# Changes to a minibinder against UPF0102 protein KC900_00375

A proline sits in a loop near the N-terminus of the target, UPF0102 protein KC900_00375 from Omnitrophica bacterium, with four residues of a 94-residue minibinder gathered around it. From there the site runs along a helix and spreads onto neighbouring strands and an acidic loop. All structures and binding effects here, however plausible, are computed rather than measured.

Target sequence: MSSRSPVPGSGGVAEQLAAERLCQSGYVVREKNYRCPLGEIDIVAEDGDVLCFIEVKFRAGEQQGHPLEAITPAKRRTISLVALHYLQAYAVADDVTVRFDAVAVTLGEDSCEVQIVPGAFESSI

Starting binder: MFRDPRDPEFRRRRLLAQAESMIEEIGGADPEELDEETLKLLLQLLSSETFRENVKAYLREEFGMSDEDAERFLERFRERFREALAEKRRRRRR

Predicted complex (target, then binder):
């Protein structure tokens, strides 16, 4: 039983902010940080009847809005594989609609913007 | 052994566990050791009504803490983080 407390990092806090914003927007968060040997998904949530696999993108500093927020093809493949693992692990019915969303957390000098991007990319799963 | 993610009670317990993890990190943090980005994000999180409600539920369930005491607990952290952020900004400007 280690007494060592983790020190919060900006990525983890940004993920919590994303989860809170999703809830405020009517999503029901099922799980954060779903992991399997193939990788991880930041947030799994429901938007009504749609099961959403959600990537959190965090940006800080005065330089904003650059294509760095794009989800790379390699990341899309990883998210898609982990999502498939999730569907099998929880025996999700074949007729459930699946979507891949993103949440952009942008931190400025005196502001913090959290934007939900439904359908941020398509996947063949 | 896995559980149905759609079970409302399972969902509530996971949200409480996530709030627990974050509040433990906040409680163990030395504000002087946190960078400016993390301090700004923490202040935003501590202002979130949804987050505050989840933390209050956690503190009530685990420690029998009243909502009033839980709010005072959270406000103490907000004050500490605000002070630390202001000090970092003052040093950065001068």
């Amino acid at each position: 039983m280690s007494s060592r407390s983790p020190v919060p990092g900006s990525g983890g806090v940004a993920e919590q902010l994303a989860a809170e914003r999703l809830c405020q927007s009517g999503y029901v968060v099922r799980e954060k940080n779903y992991r399997c040997p193939l990788g991880e998904i930041d947030i799994v949530a429901e938007d009504g009847d749609v099961l959403c696999f959600i990537e959190v993108k965090f940006r800080a500093g005065e330089q904003q809005g650059h294509p760095l927020e794009a989800i790379t093809p390699a990341k899309r493949r990883t998210i898609s594989l982990v999502a498939l693992h999730y569907l099998q692990a929880y025996a999700v019915a074949d007729d459930v609609t699946v979507r891949f969303d993103a949440v952009a957390v942008t931190l400025g000098e005196d502001s913090c913007e959290v934007q939900i991007v439904p359908g941020a990319f398509e996947s063949s799963i | 052994m896995f559980r149905d993610p759609r079970d409302p009670e399972f969902r509530r317990r996971r949200l409480l566990a996530q709030a627990e993890s974050m509040i433990e990190e906040i409680g163990g943090a030395d504000p002087e050791e946190l960078d400016e980005e993390t301090l700004k994000l923490l202040l935003q999180l501590l202002s979130s009504e949804t987050f505050r409600e989840n933390v209050k539920a956690y503190l009530r369930e685990e420690f029998g803490m009243s909502d009033e005491d839980a709010e005072r607990f959270l406000e103490r952290f907000r004050e500490r983080f605000r002070e630390a952020l202001a000090e970092k900004r003052r040093r950065r400007r001068r």

Each variant is built on the current lead and compared with it, beginning with the starting binder.

1. T50S removes a methyl group from binder Thr50, which lies in helix 3 against the target's Glu20. For T50S, the model expects binding to fall sharply. The variant cannot be placed reliably on the target, so there are no new contacts to read. Serine keeps the hydroxyl, which suggests that threonine's branched shape matters, though one contact hardly explains so large a loss.

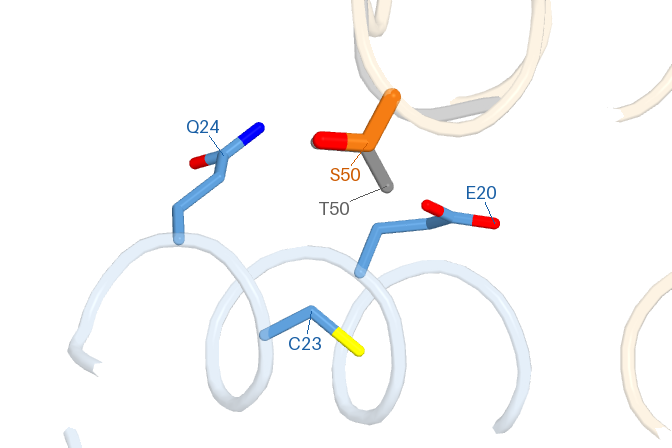
T50S overlaid on the earlier pose, with the old side chain gray, the new one orange, and target Glu20, Cys23 and Gln24 blue. In every panel, a dashed line is a polar contact in that particular model; some don't hold up in repeat predictions, and the text doesn't count them.

2. K40E+R89I replaces two basic binder residues. Lys40 in helix 2 touches target Leu107, hydrogen-bonds to the adjoining backbone and pairs with Glu109, while Arg89 in helix 4 forms salt bridges with target Glu109 and Asp110. This variant is predicted to be a much weaker binder than the current lead. No dependable pose emerges. Bringing a carboxylate to an acidic loop while removing two positive charges plausibly causes repulsion, but the two effects cannot be separated.

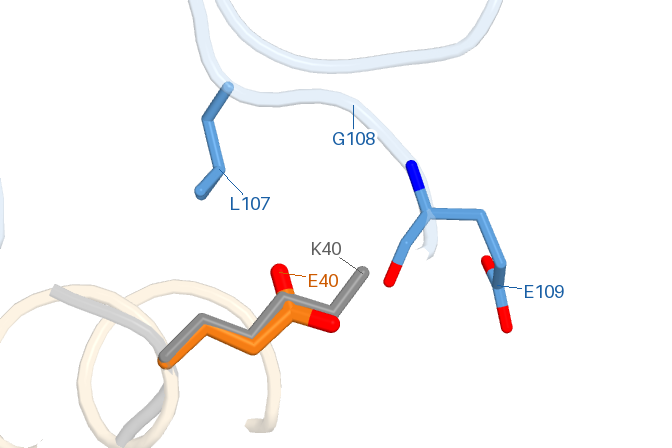
K40E overlaid on the earlier pose, beside target Leu107, Gly108 and Glu109.

3. Q44H alters binder Gln44, which rests on target Leu17 and Cys112 from helix 2. Should Q44H be adopted, the target is expected to be held more tightly. Histidine lies against target Ser111 and Cys112, and its flat ring may fit that loop better than a flexible amide does, even though binder Lys40 loses a hydrogen bond to the target's Glu109 backbone. This becomes the current lead.

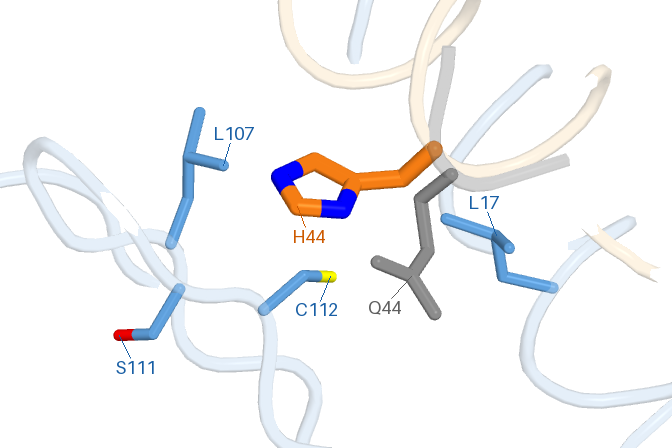
Q44H among target Leu17, Leu107, Ser111 and Cys112.

4. P5V changes Pro5 in the binder's N-terminal loop, which in the current lead touches target Arg30. Bearing P5V, the binder is modelled to bind with essentially unchanged strength. Valine keeps that contact and also reaches target Glu46, so the proline ring seems dispensable. The change is not carried forward.

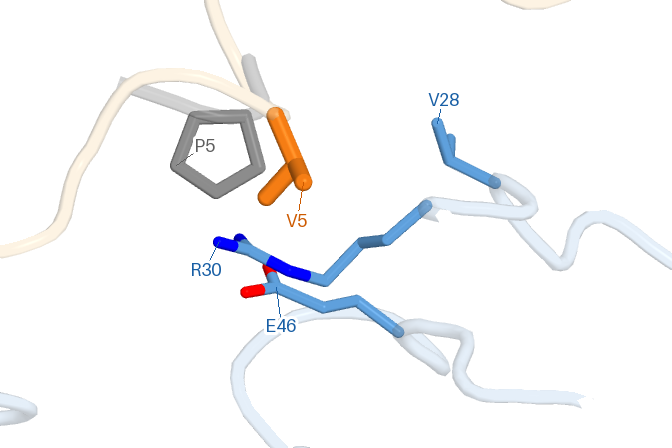
P5V near target Val28, Arg30 and Glu46.

5. T38K replaces binder Thr38 in helix 2, which nestles against target Pro8 and Gly9 and hydrogen-bonds to the Ser10 backbone. The variant is predicted to bind far less avidly than the current lead. It has no trustworthy placement. A long, charged lysine probably cannot reproduce the fit of a short hydroxyl side chain so close to the target's main chain.

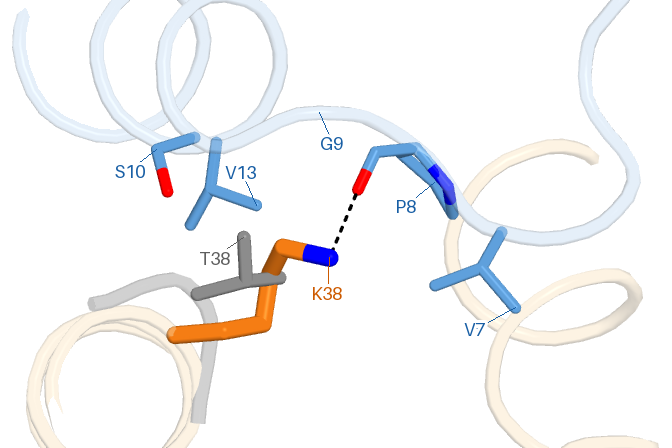
T38K beside target Val7, Pro8, Gly9, Ser10 and Val13.

6. E25N shortens and neutralises binder Glu25 in helix 1, which lies across target Pro6 and Pro8. When binding is computed for E25N, the result is a loss relative to the current lead. Asparagine only grazes the two prolines, suggesting that glutamate's extra methylene supplies useful reach and packing surface.

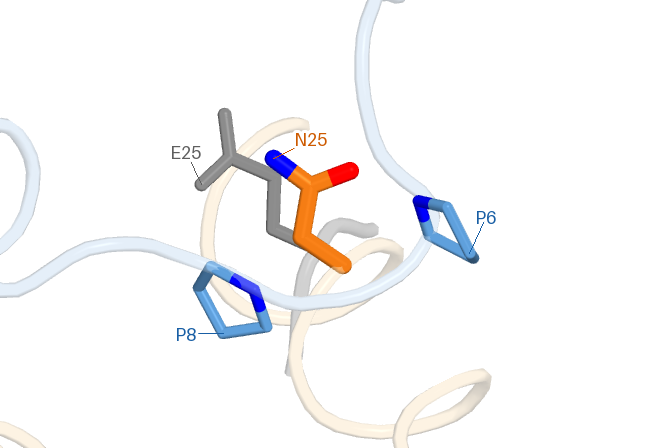
E25N beside target Pro6 and Pro8.

7. K40S trims binder Lys40, which now touches target Leu107 and forms a salt bridge with Glu109. For K40S, the model expects binding to hold. Serine still meets Leu107, while target Glu109 loses its salt bridges to both binder positions 40 and 89. Those pairs may contribute little, or their loss may be offset because binder Glu36 no longer sits near that same acid. The current lead keeps Lys40.

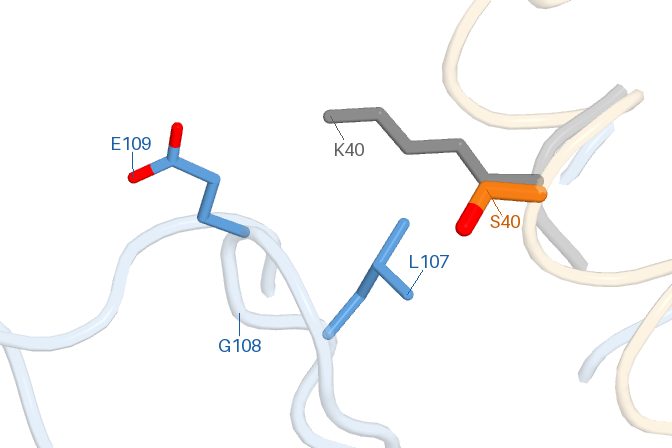
K40S beside target Leu107, Gly108 and Glu109.

8. S48V changes binder Ser48, in the loop between helices 2 and 3, where it only brushes target Glu20 and Gln24. The S48V variant is a stronger predicted binder than the current lead. Valine settles against Glu20, and binder Thr50 gains a hydrogen bond to the same residue. The branched side chain probably fills a gap and steadies the turn. S48V is kept alongside Q44H.

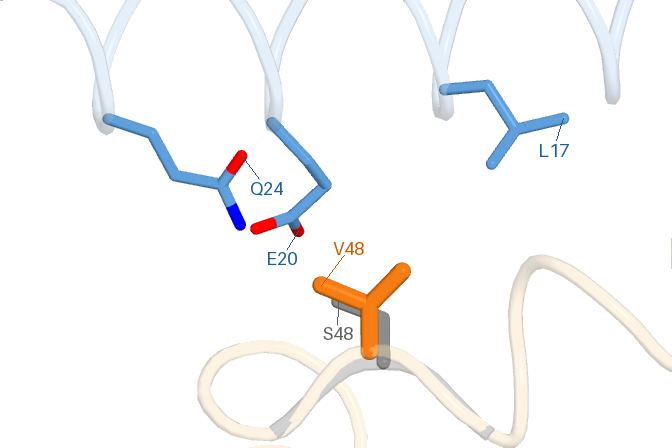
S48V near target Leu17, Glu20 and Gln24.

9. L15I+Q18L makes two changes in binder helix 1, where Leu15 has no persistent target contact and Gln18 touches target Val29. Bearing both, the binder is expected to bind much less strongly. The model finds no convincing pose. Losing the polar amide or introducing a β-branched residue into the helix could each contribute, but neither is tested alone.

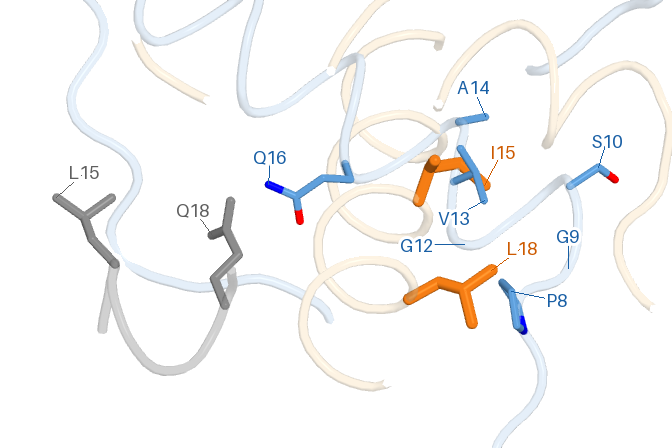
L15I+Q18L overlaid on the earlier pose, with target residues including Pro8, Gly12, Val13 and Gln16.

10. Q18M swaps the amide of binder Gln18, still against target Val29, for a thioether. In the model, this variant binds less avidly than the current lead. Methionine touches target Val29 and Lys32, and binder Arg14 gains a hydrogen bond to the target's Arg30 backbone. However, binder Arg6 approaches the like-charged Arg30, and binder Arg89 loses its salt bridge to target Asp110. Position 18 may prefer a polar group, though these scattered shifts blur the explanation.

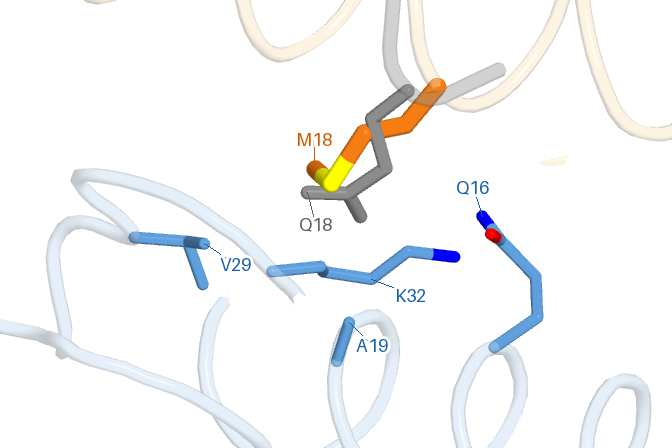
Q18M among target Gln16, Ala19, Val29 and Lys32.

11. A29H+L41A enlarges binder Ala29, a loop residue on target Pro8, and truncates binder Leu41, which reaches from helix 2 to target Ser10, Val13, Leu17, Phe58 and Leu107. The computed result for binding is a large loss relative to the current lead. Histidine adds packing and hydrogen bonds to the backbone of target Ser5, Pro6 and Val7, but alanine retains only Val13. Emptying that largely hydrophobic pocket is the likeliest cause, although the pairing leaves this unproven.

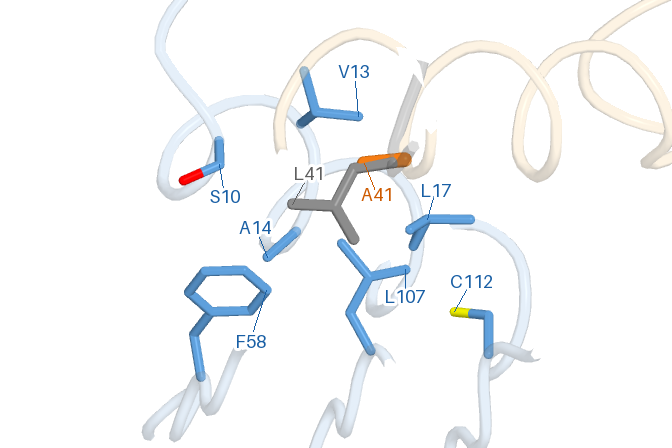
L41A among target residues including Ser10, Val13, Leu17, Phe58 and Leu107.

12. R6Y+E25T changes binder Arg6, a loop residue in glancing contact with target Asp49, and binder Glu25, on target Pro6 and Pro8. Binding is again assessed by computation, and the result is a loss against the current lead. Tyrosine meets target Glu46, threonine reaches only Pro8, and binder Met22 loses target Val13. This fits a need for length at position 25, though the tyrosine may share responsibility.

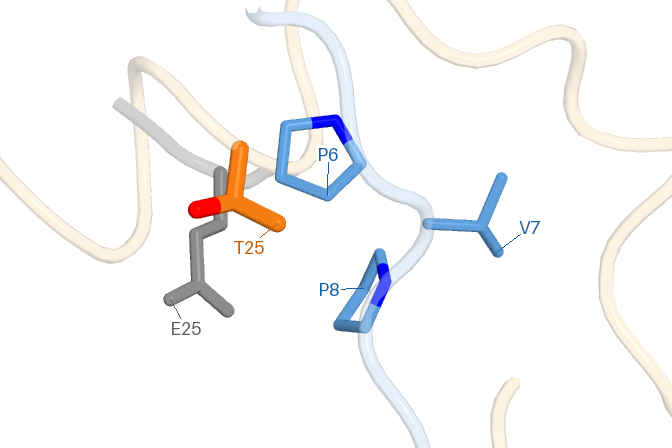
E25T beside target Pro6, Val7 and Pro8.

13. F2L+F10W alters Phe2 in the binder's N-terminal loop, which touches target Ala91, and binder Phe10 in helix 1, which has no lasting target contact. For F2L+F10W, the model expects binding to rise. Leucine lies against target Glu46, tryptophan reaches target Val28, and binder Arg14 hydrogen-bonds to the target's Arg30 backbone. Together the changes seem to seat this end of the binder better on the strands. Both enter the current lead.

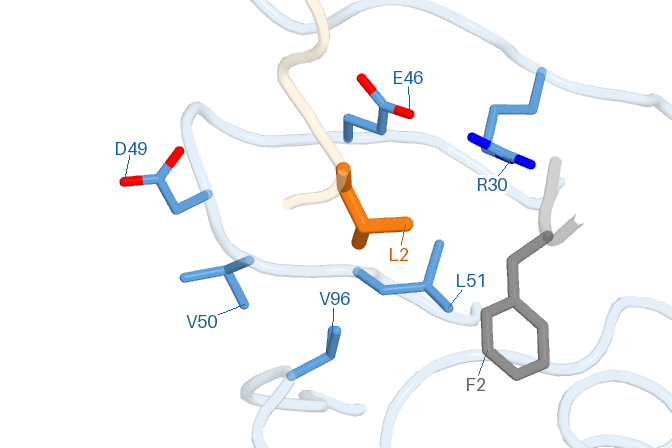
F2L, with the old binder overlaid on the new pose, near target residues including Arg30, Glu46, Asp49 and Val96.

14. P5S+M22E replaces binder Pro5, now without a steady target partner, and binder Met22, which covers target Gly12, Val13 and Gln16 from helix 1. This variant is modelled as a far weaker binder than the current lead. Serine hydrogen-bonds to target Glu46. Glutamate keeps Gln16 and pairs with target Lys32, but leaves Gly12 and Val13 and approaches the target's acidic Glu20. Trading nonpolar packing for a charge probably costs more than the new polar contacts return, though M22E is not isolated.

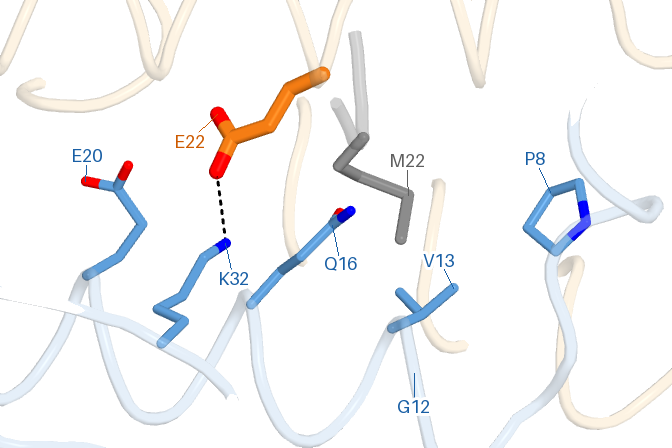
M22E among target Pro8, Gly12, Val13, Gln16, Glu20 and Lys32.

15. E25S puts a small hydroxyl side chain in place of binder Glu25, which still spans target Pro6 and Pro8. Should E25S be adopted, the target is predicted to be held more weakly. Serine touches only Pro8, and binder Glu37 loses its hydrogen bond and packing with target Ser10. Like asparagine and threonine, serine appears too short to cover both prolines.

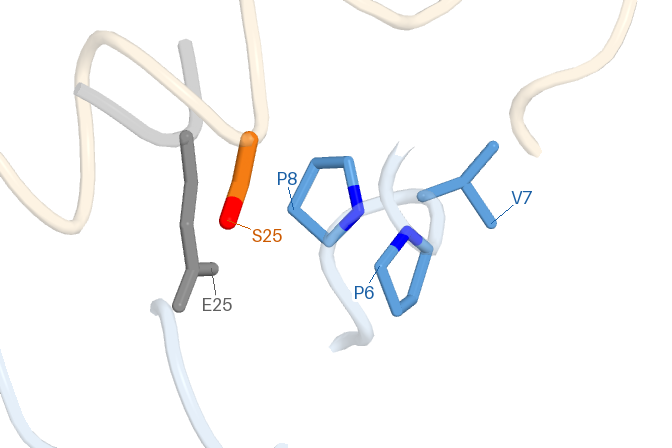
E25S beside target Pro6, Val7 and Pro8.

16. Q18M+M22E changes binder Gln18, which now hydrogen-bonds to target Gln16, Glu20 and Lys32 and touches Val29, together with binder Met22, on target Gly12, Val13 and Gln16. Bearing this pair, the binder is computed to bind far less strongly. Methionine touches target Val29 and Glu31 but makes none of those hydrogen bonds, and glutamate loses Gly12. Binder Glu37 and Phe51 also lose hydrogen bonds to target Ser10 and Glu20, respectively. Q18M alone costs less on an earlier lead, so the glutamate plausibly adds to the damage.

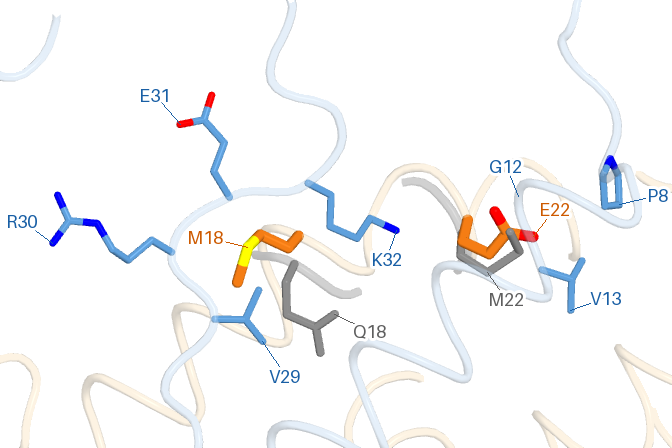
Q18M+M22E near target residues including Gly12, Val13, Val29, Glu31 and Lys32.

The best design overall is variant 13, carrying F2L+F10W+Q44H+S48V. It is predicted to bind far better than the starting binder, and its interface is modelled with confidence.

Final binder: MLRDPRDPEWRRRRLLAQAESMIEEIGGADPEELDEETLKLLLHLLSVETFRENVKAYLREEFGMSDEDAERFLERFRERFREALAEKRRRRRR

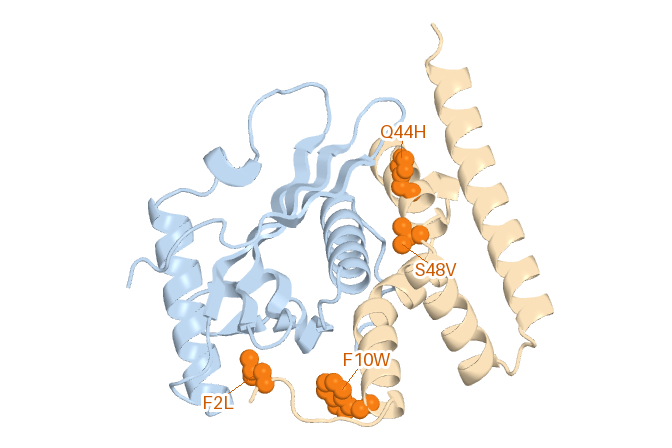
The final complex, with the target pale blue, the binder pale orange and the side chains that differ from the start as orange spheres.

The predictions favor a binder with a nonpolar centre against the target's helix: Leu41 in the pocket formed by target Val13, Leu17, Phe58 and Leu107, and Met22 over target Gly12 and Val13. The evidence for both comes from paired changes. Around them, the binder does best with polar side chains of particular shapes: compact Thr38 at the target's Ser10 backbone, long Glu25 across target Pro6 and Pro8, and Gln18 and Thr50 hydrogen-bonding to target Glu20.

The predicted gains come at the edges, from a histidine ring at binder position 44, valine at 48, and leucine at 2 together with tryptophan at 10. Binder position 5 tolerates valine and position 40 tolerates serine. The predictions argue against shortening binder positions 25, 41 or 50, putting lysine at 38, making 18 nonpolar, placing an acid at 22, or reversing the charge at 40 while removing it at 89.